# Designing a nanobody against an antirepressor domain

The target is an antirepressor protein C-terminal domain-containing protein from a termite gut metagenome.

Target sequence: METGITLQQMDALKCAIGYRPYRVENGIHVSTRNWCGYRQEMPFWEDLVVKGYATKRLHRLFNETVYSLSESGIKYLENVLSVKIKIS

Starting nanobody, numbered sequentially: QVQLVESGGGLVQPGGSLRLSCAASGFKFYNYIMYWVRQAPGKGPEWLSHMSTGGTTTKYTDSVKGRFTISRDNAKNTLYLQMNSLKPDDTAVYYCVARDHDNPEALYWGQGTQVTVSS

In silico complex, binder last:
Amino acid sequence: METGITLQQMDALKCAIGYRPYRVENGIHVSTRNWCGYRQEMPFWEDLVVKGYATKRLHRLFNETVYSLSESGIKYLENVLSVKIKIS
Amino acid sequence: QVQLVESGGGLVQPGGSLRLSCAASGFKFYNYIMYWVRQAPGKGPEWLSHMSTGGTTTKYTDSVKGRFTISRDNAKNTLYLQMNSLKPDDTAVYYCVARDHDNPEALYWGQGTQVTVSS
Repeated sequence: METGITLQQMDALKCAIGYRPYRVENGIHVSTRNWCGYRQEMPFWEDLVVKGYATKRLHRLFNETVYSLSESGIKYLENVLSVKIKIS
Repeated sequence: QVQLVESGGGLVQPGGSLRLSCAASGFKFYNYIMYWVRQAPGKGPEWLSHMSTGGTTTKYTDSVKGRFTISRDNAKNTLYLQMNSLKPDDTAVYYCVARDHDNPEALYWGQGTQVTVSS
């Protein structure tokens, strides 16, 4: 049975949305961001893209690969953390 | 209203130095990723350097590494670029650019300052 993603990948998803446990109120975390950028493609993020949990794009001015959680990635994180995540 | 105003450009001989300033207003400067970008005549914009939110990480493109230094003064809401050992190839309009920490596509550009390096 597939177990999903690694601890490194979980930390990356949390980091991209600025997740902080102390910001959870009434079961809801409000996130003001959904991105991480790197000057190269990162294998652990590329795997998240293949699994459908993330999307990527090139920022041409900065020559940067930008990763974001997909809707499926957000739902995955909600289930694991037992919170609702609202991207504002 | 977000505003960025560059200053400190001018005419300088090869090997000379200039310090550019970028005064920011209308936003909390330290919450943005700050960049220096230049555009030479007939060329596209070129990223030169940036400084992370909070100012703890700096990066440089290879062509300016060792010659240019990015710095910031959060109390004065001002970004600086110290440019040493200037070359004719550094001739360009220099822009400071603020990138929203939350929305990576949201960029705020200054009007630019001309730097001309010529004998």

Every structure and binding outcome here comes from computed models rather than measurements.

## Round 1

Problem: In the nanobody's CDR3, R99 lies against target W35 and F62 and forms a salt bridge with target E64, while L107 also touches F62. What does R99I+L107W do?

Solution: It is predicted to weaken binding greatly, so the starting design remains the parent, the design to beat. No reliable pose emerges. Isoleucine cannot form the salt bridge, and tryptophan may crowd F62.

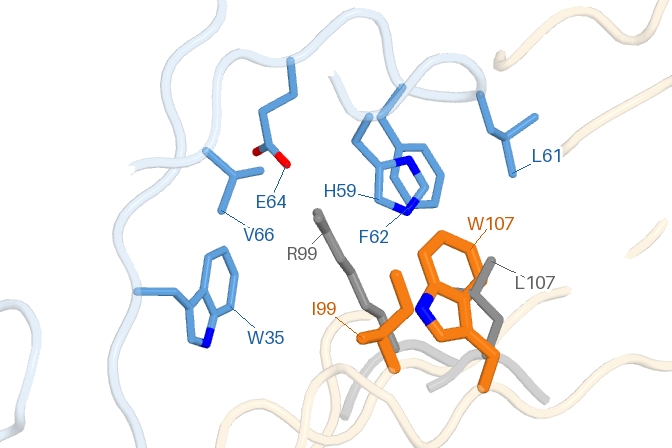
R99I+L107W near target W35, F62 and E64, with old side chains gray, new ones orange and target residues blue. The close-ups each come from a single predicted structure, whose polar contacts are dashed; only those that persist from model to model count as bonds in the text.

## Round 2

Problem: Binder R99 pairs with target E64, and CDR3's E105 pairs with target R57. How does R99F+E105D fare?

Solution: Binding is predicted to weaken sharply, with no dependable pose. Aspartate keeps its position's charge while phenylalanine does not, making R99F the likelier cause.

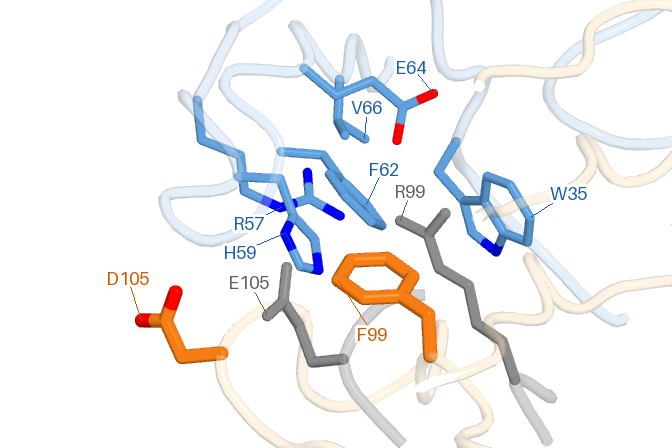
R99F+E105D near target W35, R57, F62 and E64.

## Round 3

Problem: Binder R99 and P104, both in CDR3, rest against target W35. What follows from R99V+P104E?

Solution: The pair is predicted to weaken binding severely. The model cannot place the nanobody with confidence, perhaps because valine loses arginine's reach and charge while glutamate loosens the loop.

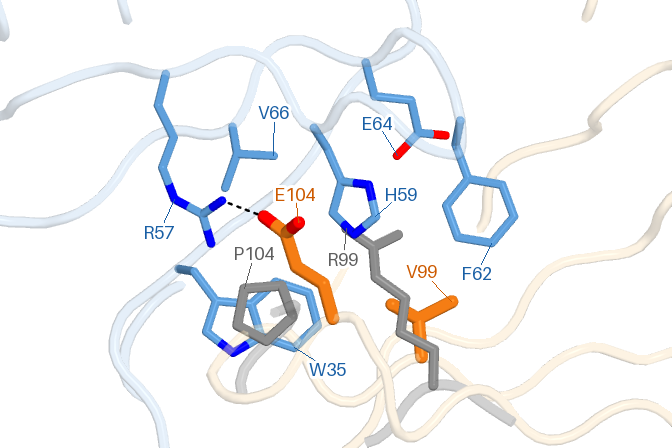
R99V+P104E near target W35, H59 and E64.

## Round 4

Problem: Binder P104 touches target W35, and binder E105 pairs with target R57. What about P104Y+E105Q?

Solution: These swaps are predicted to weaken binding greatly, and the pose is uncertain. Glutamine lacks the charge to complement R57, and tyrosine may fit poorly in place of a compact proline.

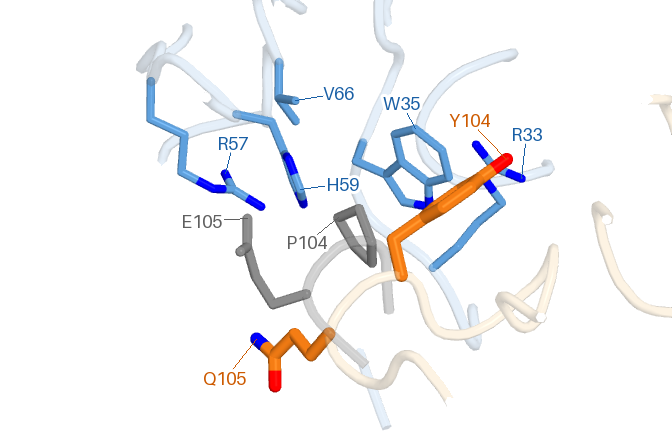
P104Y+E105Q near target W35, R57 and H59.

## Round 5

Problem: CDR3 residues D100 and N103 only graze target W35. What does D100S+N103D do?

Solution: It is predicted to strengthen binding and becomes the parent. Both new residues still just brush W35, so their contacts do not explain the gain. Moving a negative charge along the loop might favor its bound shape.

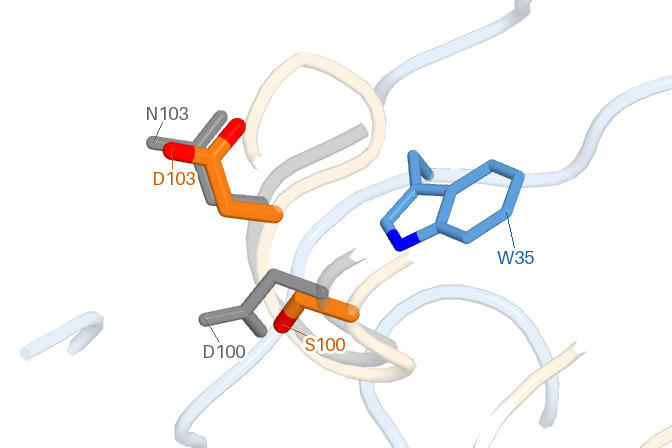
D100S+N103D near target W35.

## Round 6

Problem: Neither T58 in CDR2 nor A106 in CDR3 consistently touches the target. How does T58A+A106D fare?

Solution: Predicted binding is essentially unchanged, and the parent stays. The new residues also make no lasting contact, which may be why they are tolerated.

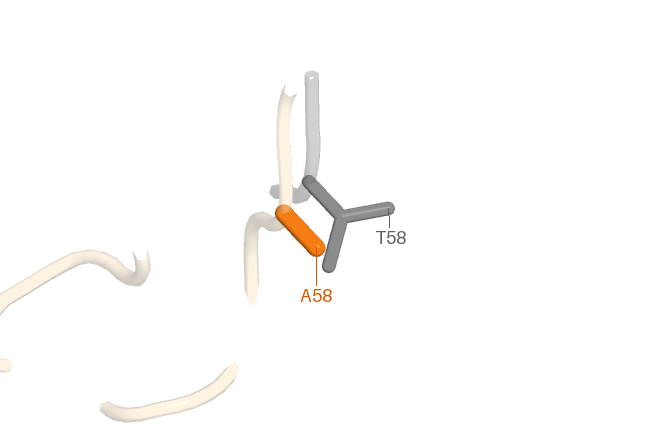
T58A, with no target residue close enough to draw.

## Round 7

Problem: I33 in CDR1 lies against target W35, and binder L107 against target F62. What follows from I33L+L107N?

Solution: The pair is predicted to weaken binding and is dropped. Binder L33 loses steady contact, and N107 only skims F62. Target H59 gains a hydrogen bond to binder E105 but loses one to the backbone of binder P104. Polar asparagine probably covers an aromatic ring less well than leucine, though neither swap is tested alone.

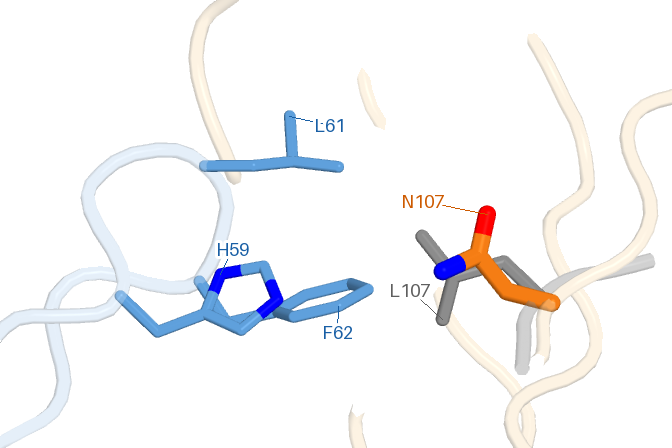
L107N near target H59, L61 and F62.

## Round 8

Problem: Binder E105 pairs with target R57, and binder L107 meets target F62. What about E105R+L107F?

Solution: Binding is predicted to weaken drastically, and no trustworthy pose results. Arginine facing R57 would turn attraction into repulsion, and the larger phenylalanine may add crowding.

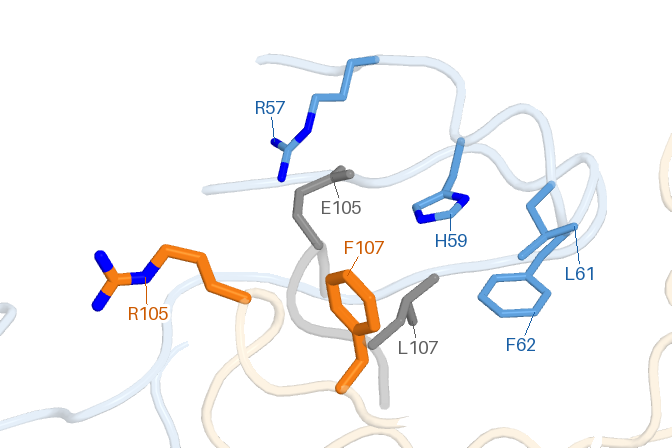
E105R+L107F near target R57, H59 and F62.

## Round 9

Problem: Binder R99 contacts target W35, F62 and E64. CDR3's D102 touches and hydrogen-bonds to target T32, with a backbone hydrogen bond to W35. What does R99W+D102W do?

Solution: It is predicted to weaken binding greatly, leaving the pose unresolved. Two bulky rings probably cannot replace the charged and polar contacts.

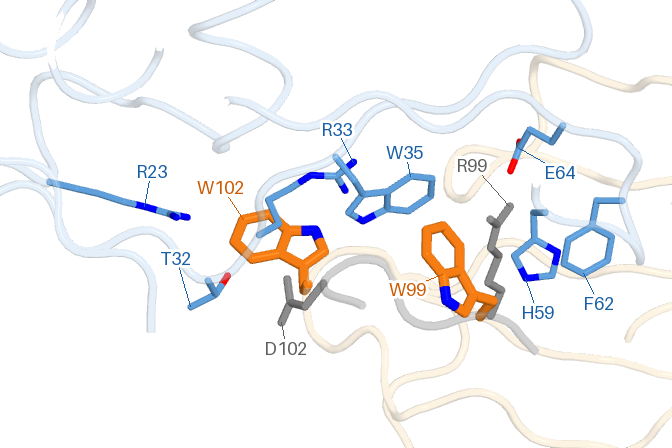
R99W+D102W near target T32, W35, F62 and E64.

## Round 10

Problem: Binder R99 pairs with target E64, and binder D102 hydrogen-bonds to target T32. How does R99H+D102Y fare?

Solution: The swaps are predicted to weaken binding steeply, with no reliable placement. Histidine is shorter than arginine and mostly uncharged, while tyrosine may be too large beside T32.

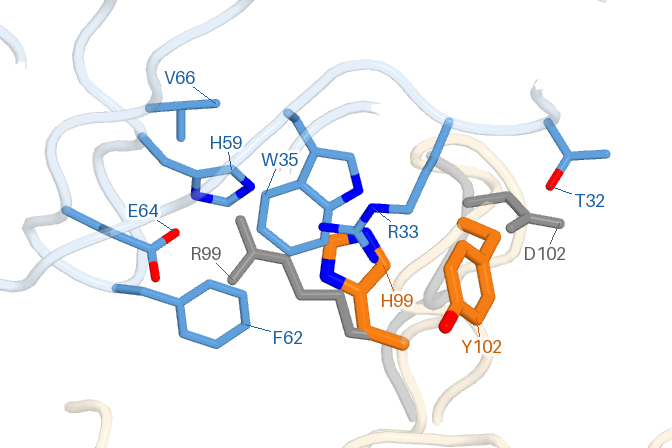
R99H+D102Y near target T32, W35 and E64.

## Round 11

Problem: Binder R99 contacts target W35, F62 and E64, whereas binder D103 just brushes W35. What follows from R99N+D103N?

Solution: Binding is predicted to weaken greatly, and the pose is uncertain. The starting design docks with N103, so suspicion falls mainly on R99N. Polarity without length or charge seems insufficient.

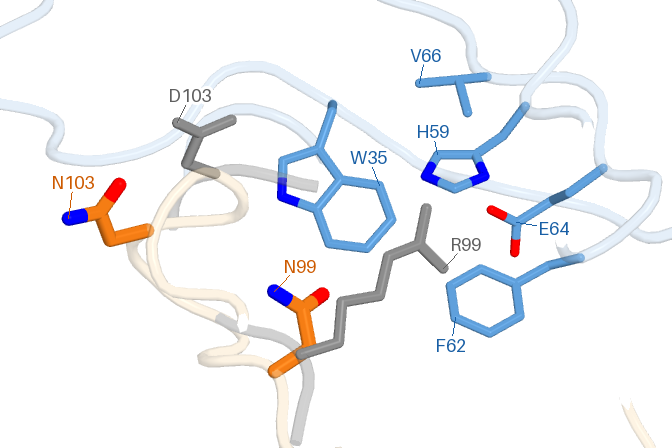
R99N+D103N near target W35, F62 and E64.

## Round 12

Problem: Binder R99, D102, E105 and L107 engage target E64, T32, R57 and F62, respectively. What about R99S+D102Y+E105G+L107R?

Solution: The set is predicted to weaken binding severely. No dependable pose emerges. Both salt-bridging side chains are gone, but no single swap can be blamed.

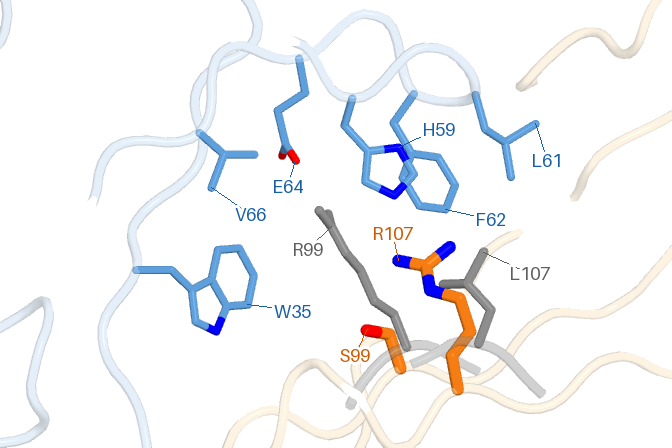
R99S and L107R near target W35, L61, F62 and E64.

## Round 13

Problem: Binder R99 pairs with target E64, while neighboring S100 grazes target W35. What does R99G+S100K do?

Solution: It is predicted to weaken binding sharply, and the model finds no convincing pose. A positive charge one position along apparently cannot stand in for arginine, and glycine offers no side chain to the aromatic rings.

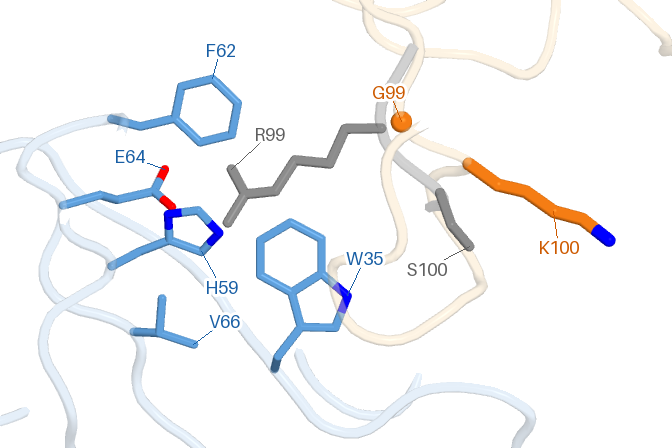
R99G+S100K near target W35, F62 and E64.

## Round 14

Problem: CDR3's H101 lies against and hydrogen-bonds to target R33, and makes backbone hydrogen bonds to target R33 and W35. Binder E105 pairs with target R57. How does H101P+E105D fare?

Solution: This pair is predicted to strengthen binding and becomes the parent. Binder P101 keeps the backbone bonds while losing the other R33 contacts, and D105 keeps the salt bridge. Proline may steady the loop, or the shorter acid may fit better. Retaining the bridge also supports R99F as the trouble in round 2.

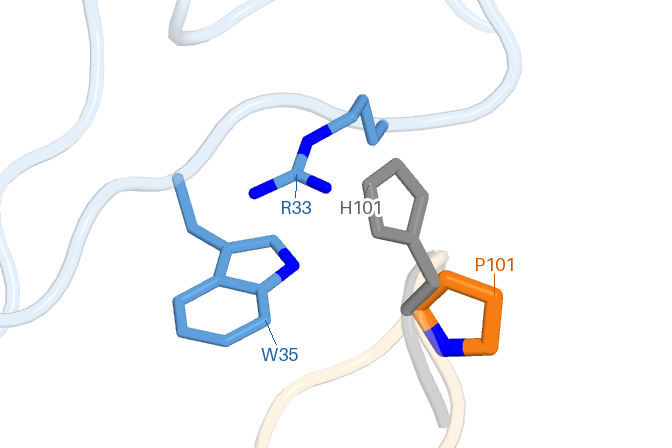
H101P near target R33 and W35.

## Round 15

Problem: Binder I33 touches target W35, and binder P101 makes backbone hydrogen bonds to target R33 and W35. What follows from I33D+P101V?

Solution: Predicted binding holds about level, so the parent stays. Binder D33 has no steady contact, and V101 preserves the backbone bonds. This suggests that neither isoleucine nor proline is essential here, and points toward L107N in round 7.

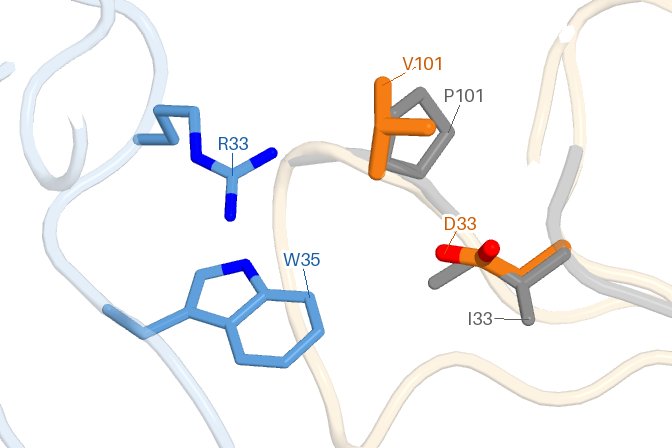
I33D+P101V near target R33 and W35.

## Round 16

Problem: Y30 in CDR1, G54 and T58 in CDR2, and A106 in CDR3 all lack consistent target contact. What about Y30R+G54D+T58A+A106D?

Solution: Together they are predicted to strengthen binding, and all four carry forward. None gains a steady contact, leaving the improvement unexplained. T58A+A106D is neutral in round 6, which hints at Y30R or G54D, although the parent differs.

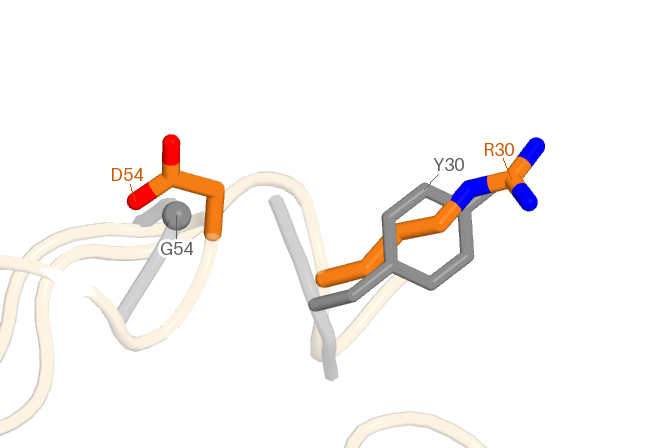
Y30R+G54D, with no target residue close enough to draw.

## Round 17

Problem: Binder P104 rests on target W35 and makes a backbone hydrogen bond to target H59. Binder D105 pairs with target R57 and hydrogen-bonds to H59. What does P104I+D105E do?

Solution: Binding is predicted to weaken greatly, with no reliable pose. Earlier parents accommodate E105, so losing proline's shape is the likelier cause, consistent with rounds 3 and 4.

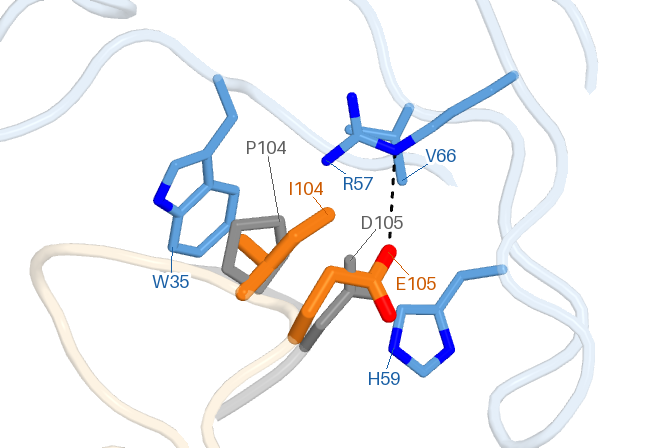
P104I+D105E near target W35, R57 and H59.

## Round 18

Problem: Binder R99 contacts target W35, F62 and E64, and binder D102 touches and hydrogen-bonds to target T32. How does R99F+D102Q fare?

Solution: The pair is predicted to weaken binding severely, and the pose is unresolved. Phenylalanine again removes the charge facing E64, and the longer glutamine may misalign with T32.

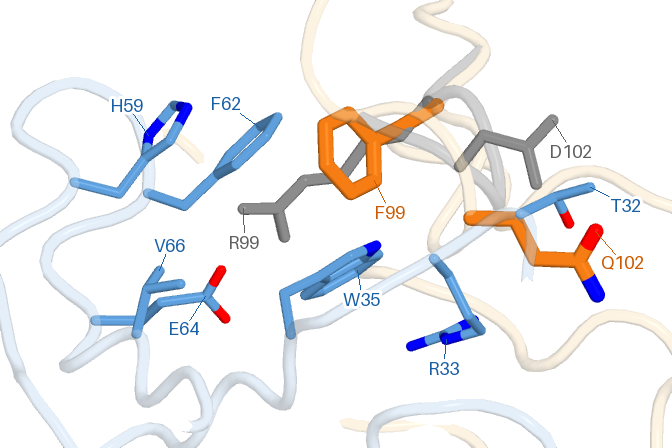
R99F+D102Q near target T32, W35, F62 and E64.

## The final design

The best design comes from round 16 and carries Y30R+G54D+T58A+D100S+H101P+N103D+E105D+A106D. It is predicted to bind far more strongly than the start, with moderate confidence in the modelled interface.

Final sequence: QVQLVESGGGLVQPGGSLRLSCAASGFKFRNYIMYWVRQAPGKGPEWLSHMSTDGTTAKYTDSVKGRFTISRDNAKNTLYLQMNSLKPDDTAVYYCVARSPDDPDDLYWGQGTQVTVSS

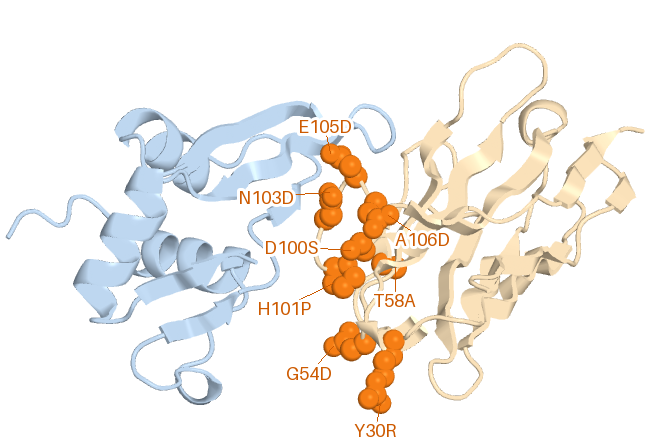
The final complex, with the target pale blue, the binder pale orange and side chains that differ from the start shown as orange spheres.

## What this target wants

The predictions favor a CDR3 that combines matched charges with aromatic contact. Binder position 99 appears to need arginine, which lies along target W35 and F62 and pairs with E64. Position 105 favors an acid facing target R57, and aspartate there also hydrogen-bonds to H59. Proline suits position 104 beside W35, aspartate suits 102 beside T32, and leucine suits 107 against F62. Position 101 contributes backbone hydrogen bonds and accepts histidine, proline or valine.

Outside CDR3, binder Y35 and framework W47 cover target F62, with W47 also touching target R39. Framework P45 and W109 meet target L61. These residues are never varied, so their best side chains are unknown.

The models argue against replacing binder R99 or P104, removing the negative charge at 105, or adding bulk at 102 or 107, though all this evidence comes from combined swaps. They favor keeping those anchors and varying positions that touch the target lightly or only through the backbone, or that lie outside the interface.